# Side-chain swaps in a minibinder against a XylS/AraC family activator

The target is the transcriptional activator of the 4-hydroxyphenylacetate 3-monooxygenase operon, a XylS/AraC family protein from Enterobacteriaceae.

Target sequence: MEQLPGREHTLTLLAQAVFTLLLRNAKLDDHAASGMRGELKLFQRFNMLIESHFHQHWTVPDYANELHITESRLTDICRRFANRPPKRLIFDRQLREAKRLLLFSDNAVNNIAWQLGFKDPAYFARFFNRLVGCSPSAYRAKKVPVT

Starting binder sequence: GREELLRLYREVAALLVGAVEPVHRADLEEDFLEHYEELVRKGASKQEIYDGIEDAVYEVFGLYRVSEEDKARILALKEKARRVAQ

Structure prediction before any mutation:
Amino acid sequence: MEQLPGREHTLTLLAQAVFTLLLRNAKLDDHAASGMRGELKLFQRFNMLIESHFHQHWTVPDYANELHITESRLTDICRRFANRPPKRLIFDRQLREAKRLLLFSDNAVNNIAWQLGFKDPAYFARFFNRLVGCSPSAYRAKKVPVT
Amino acid sequence: GREELLRLYREVAALLVGAVEPVHRADLEEDFLEHYEELVRKGASKQEIYDGIEDAVYEVFGLYRVSEEDKARILALKEKARRVAQ
């Protein structure tokens, strides 16, 4: 299933706005409000780290370590602010770049896979097909599987 | 044959789920169940089922820290699946 560019980012901003308004209007515990702002900052830092490292295939522990938090806390933050586990945010970024390279470059599919850090182009092709719904080659030709 | 590979998919998936930190297990279980049901529904070939096993292993080894002991056990079962698929 294809995802529109920026949709996840837009949903994150909306969630942030809703949480901010709720905290201001509900006279919530100051400790709860401070904790929420801290977790939102960590989530934003996670997204920045994904942008910097998605092609290096950092593991979830690598990201958690760089943020100085546990994998469990990172997972909770991602579910709270994006309603997704961390791996889906990482995959979404890898797929967005794969789509960009397929549509806006002449690079061969195997070279795109290597450029994105996949060691095995066959795995990349299956990964792409499972998450997008068509092969990389079909995507470049703008052929989308009819399901 | 094909039924043995489907059983091996479930066995590899169970080992992969057990190899990661508990916080990740429910997400992996859900993904593997969905993938397994798709393979059954579409009448996947032996090669397609083996490819699915291989992809599950690649995903988990690439996203999480897995002990050498768990890697060895998982890779042994993957090799068994490769032989069945031939």

All structures and binding effects described here are computed, with none measured experimentally.

## Design 1: Asp55Ile

Asp55, on binder helix 3, lies against target Tyr123 and Arg126 and forms a salt bridge with the arginine. Swapping it for isoleucine is predicted to be strongly deleterious relative to the parent, meaning the best design so far, here the starting sequence. No reliable bound arrangement emerges. Isoleucine probably fits poorly because it cannot pair with Arg126's positive charge.

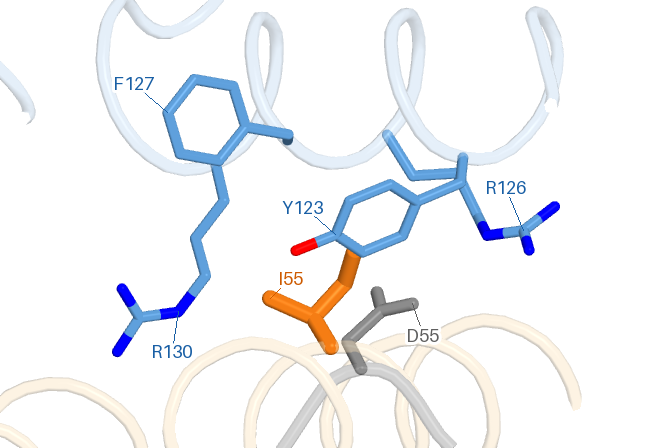
Asp55Ile, with the old side chain in gray, the new one in orange and target Tyr123, Arg126, Phe127 and Arg130 in blue. The close-ups each come from a single predicted structure, whose polar contacts are dashed; the text counts only contacts that most of the models share.

## Design 2: Tyr64Phe

This swap removes the hydroxyl from binder Tyr64, a loop residue resting on target Val60. It is predicted to be deleterious.

The ring still meets Val60, but other contacts shift. Binder Asp27 switches its salt bridge from target Arg79 to Lys87, while binder Glu54 and Tyr58 lose target Arg126 and Asp120, respectively. The hydroxyl may help set how the binder sits.

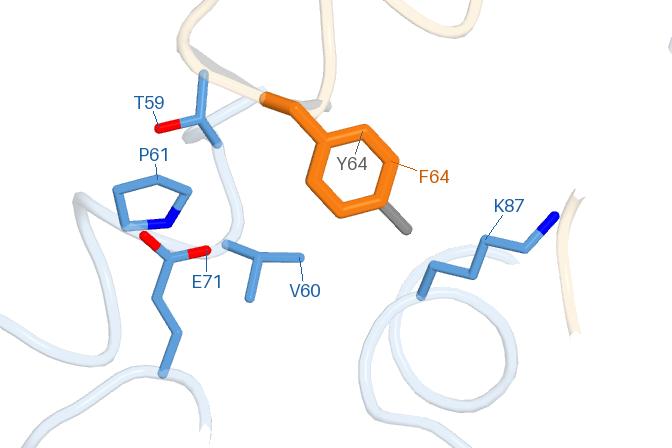
Tyr64Phe near target Thr59, Val60, Pro61, Glu71 and Lys87.

## Design 3: Arg65Asp

Binder Arg65, in the same loop, leans on target Pro61. Aspartate here is predicted to be highly deleterious, and the binder cannot be placed with confidence. A short acid likely offers the proline less surface and may be repelled by neighboring target Asp62.

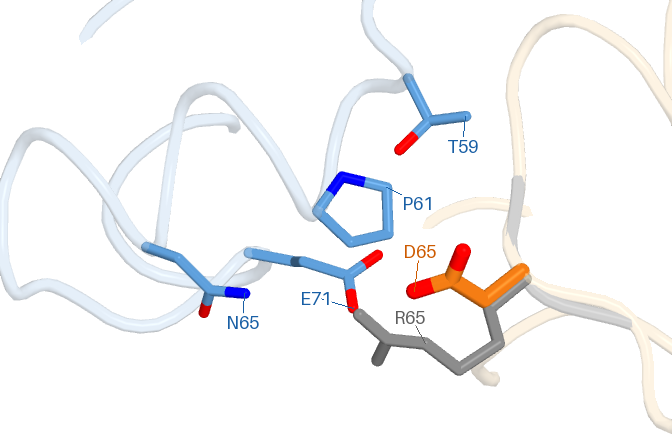
Arg65Asp laid onto the parent's pose, beside target Thr59, Pro61, Asn65 and Glu71.

## Design 4: Glu59Gln

Glutamine replaces binder Glu59, which reaches from helix 3 to pair with target Lys87 and Arg130 and touch Phe91. The predicted effect is strongly deleterious. Gln59 keeps the Phe91 contact but loses both salt bridges. Since the two side chains are nearly the same size, charge is the likely difference.

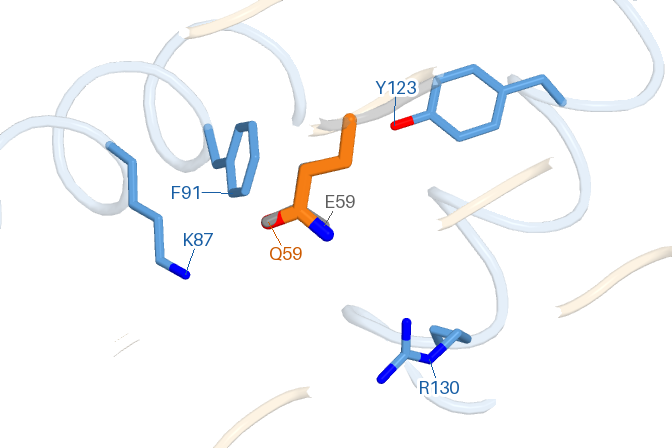
Glu59Gln among target Lys87, Phe91, Tyr123 and Arg130.

## Design 5: Gly62Asn

Binder Gly62, in helix 3, only grazes target His57, Trp58 and Thr59. The swap to asparagine is predicted to be beneficial, and this design becomes the parent.

Asn62 makes equally faint contact, and two interactions disappear: binder Tyr58 against target Asp120, and binder Glu59's salt bridge to target Lys87. These changes do not explain the gain.

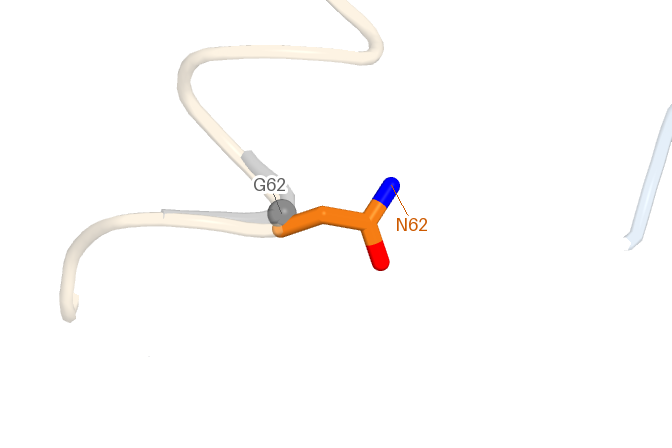
Gly62Asn, with no target residue near enough to draw.

## Design 6: Asp51Asn

In the new parent, binder Asp51 on helix 3 rests against target Arg126 and forms a salt bridge with it. Changing it to asparagine is predicted to be neutral, so the parent stays. Asn51 retains the contact without the bridge, which may be dispensable because binder Glu54 and Asp55 also pair with that arginine.

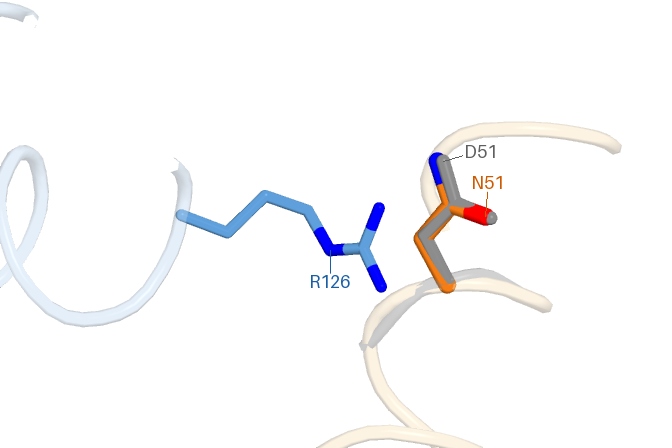
Asp51Asn next to target Arg126.

## Design 7: Asp27Ala, Asn62Ser and Arg65Leu

Binder Asp27, on helix 2, pairs with target Arg79 and touches Pro85. Binder Asn62 skims the target's His57 to Thr59 loop, and binder Arg65 now bridges to target Asp62 as well as meeting Pro61. Swapping them for alanine, serine and leucine is predicted to be strongly deleterious.

Ala27 still touches Pro85, Ser62 remains peripheral and Leu65 hardly reaches Pro61. Losing both salt bridges is a plausible cause, though no single swap can be blamed.

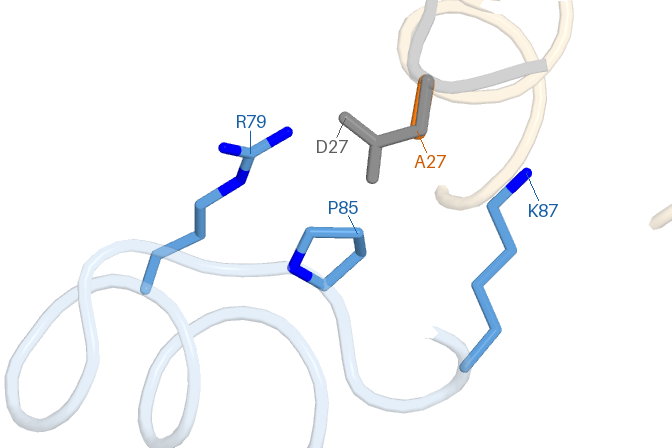
Asp27Ala with target Arg79, Pro85 and Lys87.

## Design 8: Tyr58Arg

Binder Tyr58, on helix 3, lies against target Tyr123 and hydrogen bonds to the backbone of Lys119. An arginine in its place is predicted to be deleterious.

Arg58 contacts target Tyr123 and Asp120, forming a salt bridge with the latter, and binder Glu59 regains target Lys87. The added charge pairs apparently cannot make up for the aromatic ring and its hydrogen bond.

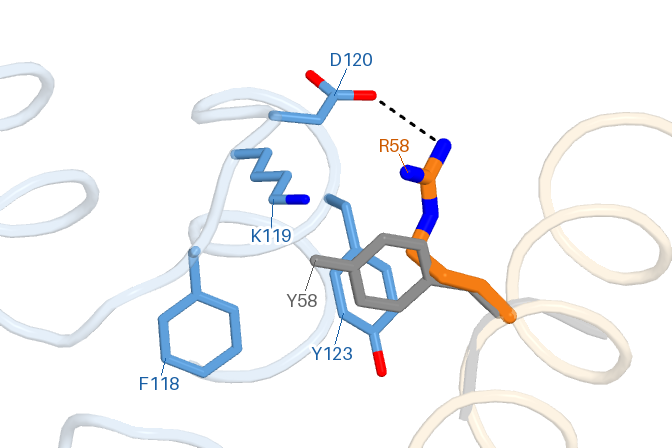
Tyr58Arg beside target Phe118, Lys119, Asp120 and Tyr123.

## Design 9: His35Asp

Aspartate replaces binder His35, a helix 2 residue touching target Arg130. The swap is predicted to be neutral and is not kept. Asp35 only brushes the arginine and forms no salt bridge, perhaps because it is too short to exploit the opposite charge.

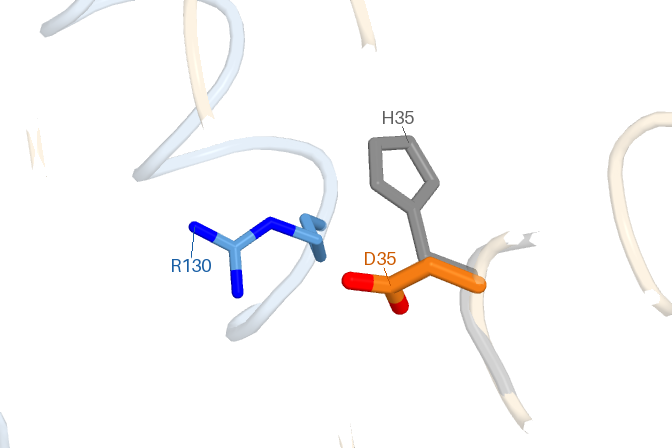
His35Asp near target Arg130.

## Design 10: Leu33Gln, His35Gln and Asp51Asn

Three binder residues become amides. Leu33, on helix 2, has no lasting contact with the target, while His35 touches target Arg130 and Asp51 pairs with target Arg126. Together the swaps are predicted to be beneficial, and all three join Asn62 in the parent.

Gln33 stays off the interface, Gln35 rests on Arg130, and Asn51 meets Arg126 without a salt bridge. Binder Glu59 recovers its bridge to target Lys87, which may help, although binder Glu54 now sits near the like-charged target Asp120. Asp51Asn alone is predicted to be neutral, so the gain presumably involves the other swaps or the combination.

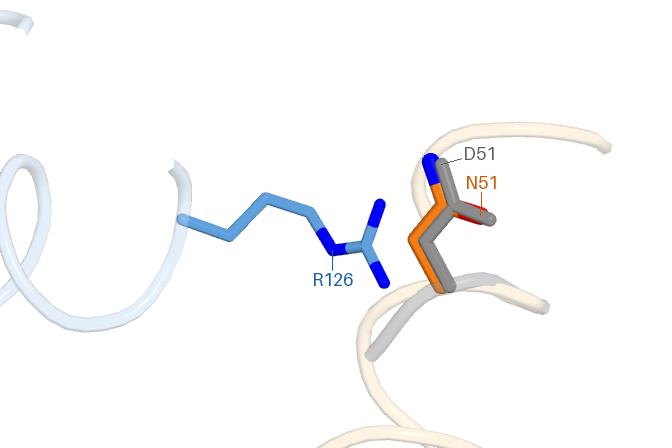
Asp51Asn alongside target Arg126.

## Design 11: Tyr58Arg, Glu59Arg and Arg65Glu

This design replaces binder Tyr58, which contacts target Lys119 and Tyr123, and reverses two binder charges. Glu59 pairs with target Lys87 and Arg130, and Arg65 with target Asp62. The combination is predicted to be severely deleterious and yields no dependable complex. Both reversals would put like charges face to face, a likely cause, although the individual effects cannot be separated.

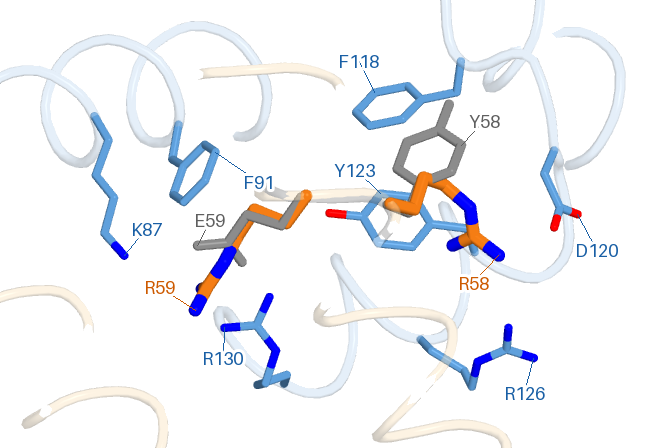
Glu59Arg and Tyr58Arg laid onto the parent's pose, with target residues including Lys87, Asp120, Tyr123 and Arg130.

## Design 12: Asp55Arg

Binder Asp55, still touching target Tyr123 and paired with Arg126, becomes arginine. This reversal is predicted to be strongly deleterious.

Arg55 keeps Tyr123 but leaves Arg126 and lies against the positive target Arg130. Binder Tyr58 also loses its hydrogen bond to target Lys119. Taken with the isoleucine result, this suggests that position 55 needs a negative charge.

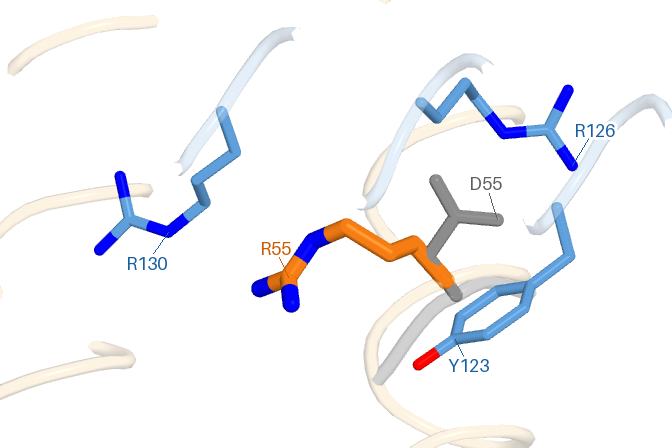
Asp55Arg with target Tyr123, Arg126 and Arg130.

## Design 13: Glu21Arg, His24Asn and Tyr64Ser

Binder Glu21 sits in a loop near the like-charged target Glu71, to which His24 on binder helix 2 hydrogen bonds. Binder Tyr64 covers target Val60. Introducing arginine, asparagine and serine, respectively, is predicted to be highly deleterious.

The modelled placement is too uncertain to read contacts from. Arginine ought to suit Glu71, so losing the ring at position 64 is a reasonable suspect, but that swap is not tested alone.

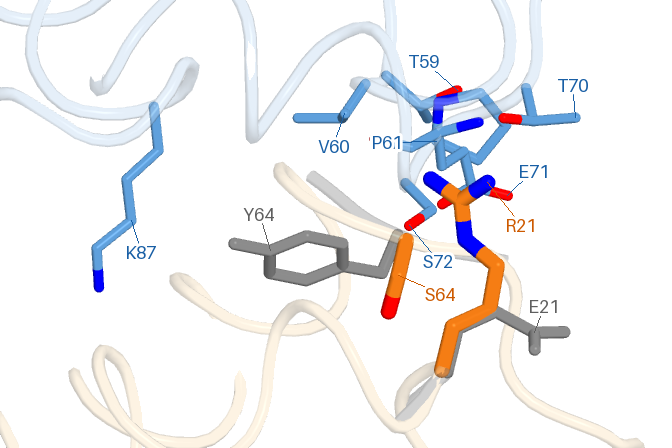
Tyr64Ser and Glu21Arg laid onto the parent's pose, with target residues including Val60, Pro61, Glu71 and Ser72.

## Design 14: His24Asn, Glu59Leu and Arg65Val

The swaps affect binder His24, hydrogen bonded to target Glu71; binder Glu59, paired with target Lys87 and Arg130; and binder Arg65, paired with target Asp62. The result is predicted to be strongly deleterious.

Asn24 preserves the hydrogen bond, Leu59 and Val65 still touch target Phe91 and Pro61, and binder Leu63 gains packing against target Val60. The salt bridges from positions 59 and 65 are gone, suggesting that nonpolar contact cannot substitute for them.

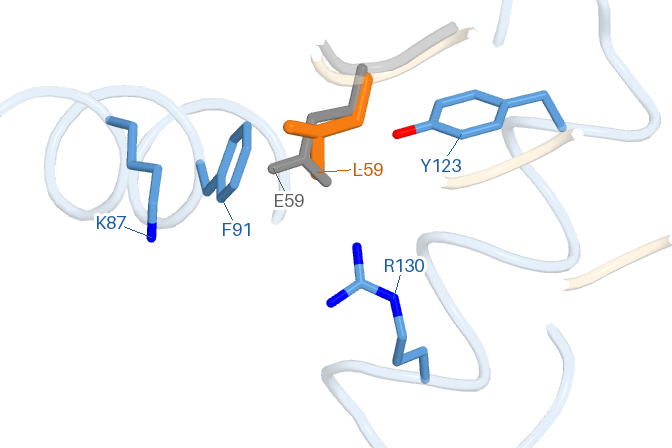
Glu59Leu among target Lys87, Phe91, Tyr123 and Arg130.

## Design 15: Asp31Pro, Gln35Gly and Asp55Gly

Proline replaces binder Asp31, the helix 2 partner of target Lys87. Glycines replace binder Gln35, which touches target Arg130, and binder Asp55, which meets target Tyr123 and Arg126. This set is predicted to be severely deleterious, with no trustworthy binding mode. It removes two salt-bridging acids and puts helix-destabilizing residues into helices, so both interface and fold may suffer.

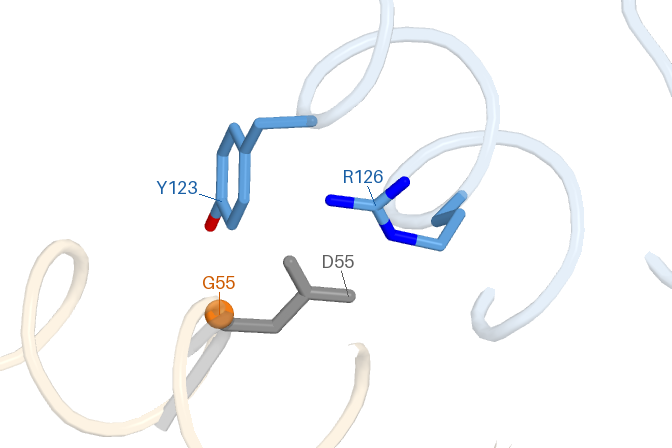
Asp55Gly laid onto the parent's pose, beside target Tyr123 and Arg126.

## Design 16: Glu54Gln

Binder Glu54, on helix 3, pairs with target Arg126 but also lies near the negative target Asp120. Glutamine is predicted to be neutral here, leaving the parent unchanged. Gln54 makes no consistent target contact, so the lost attraction and the relieved repulsion may roughly cancel.

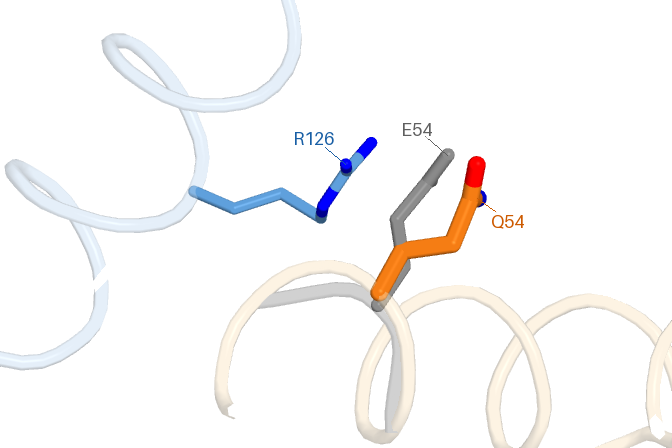
Glu54Gln near target Arg126.

## The best design and what the target wants

Design 10 is the best overall, carrying Leu33Gln, His35Gln, Asp51Asn and Gly62Asn. It is predicted to be far better than the start, and its interface is modelled with confidence.

Final binder sequence: GREELLRLYREVAALLVGAVEPVHRADLEEDFQEQYEELVRKGASKQEIYNGIEDAVYEVFNLYRVSEEDKARILALKEKARRVAQ

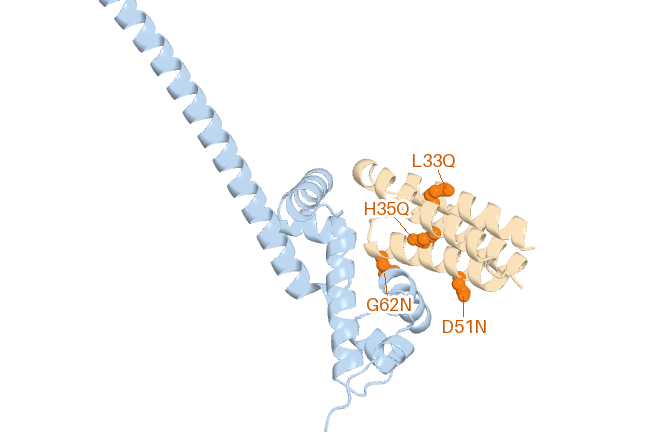
The whole final complex, with the target in pale blue, the binder in pale orange and side chains that differ from the start as orange spheres.

The predictions favor a binder that presents acids to the target's basic residues. The clearest cases are binder Asp55 against target Arg126 and binder Glu59 against target Lys87 and Arg130. Binder Asp27 and Asp31 add bridges to target Arg79 and Lys87, though neither is tested alone. Position 65 favors the opposite charge, with arginine lying on target Pro61 and reaching Asp62.

Tyrosine is preferred over arginine at binder position 58 and over phenylalanine at 64. Binder Val23 and Leu63 supply further packing, and Leu63 forms a backbone hydrogen bond with target Val60, but neither is varied. At binder position 24, either histidine or asparagine can hydrogen bond to target Glu71.

The predicted gains come from amides at or beyond the edge of the interface: asparagine at binder position 62, and the joint changes at 33, 35 and 51. The charge at either 51 or 54 appears expendable. The predictions argue against removing or reversing the charges at 55, 59 and 65, trading salt bridges for nonpolar contact, and putting proline or glycine in place of the helical residues that face the target.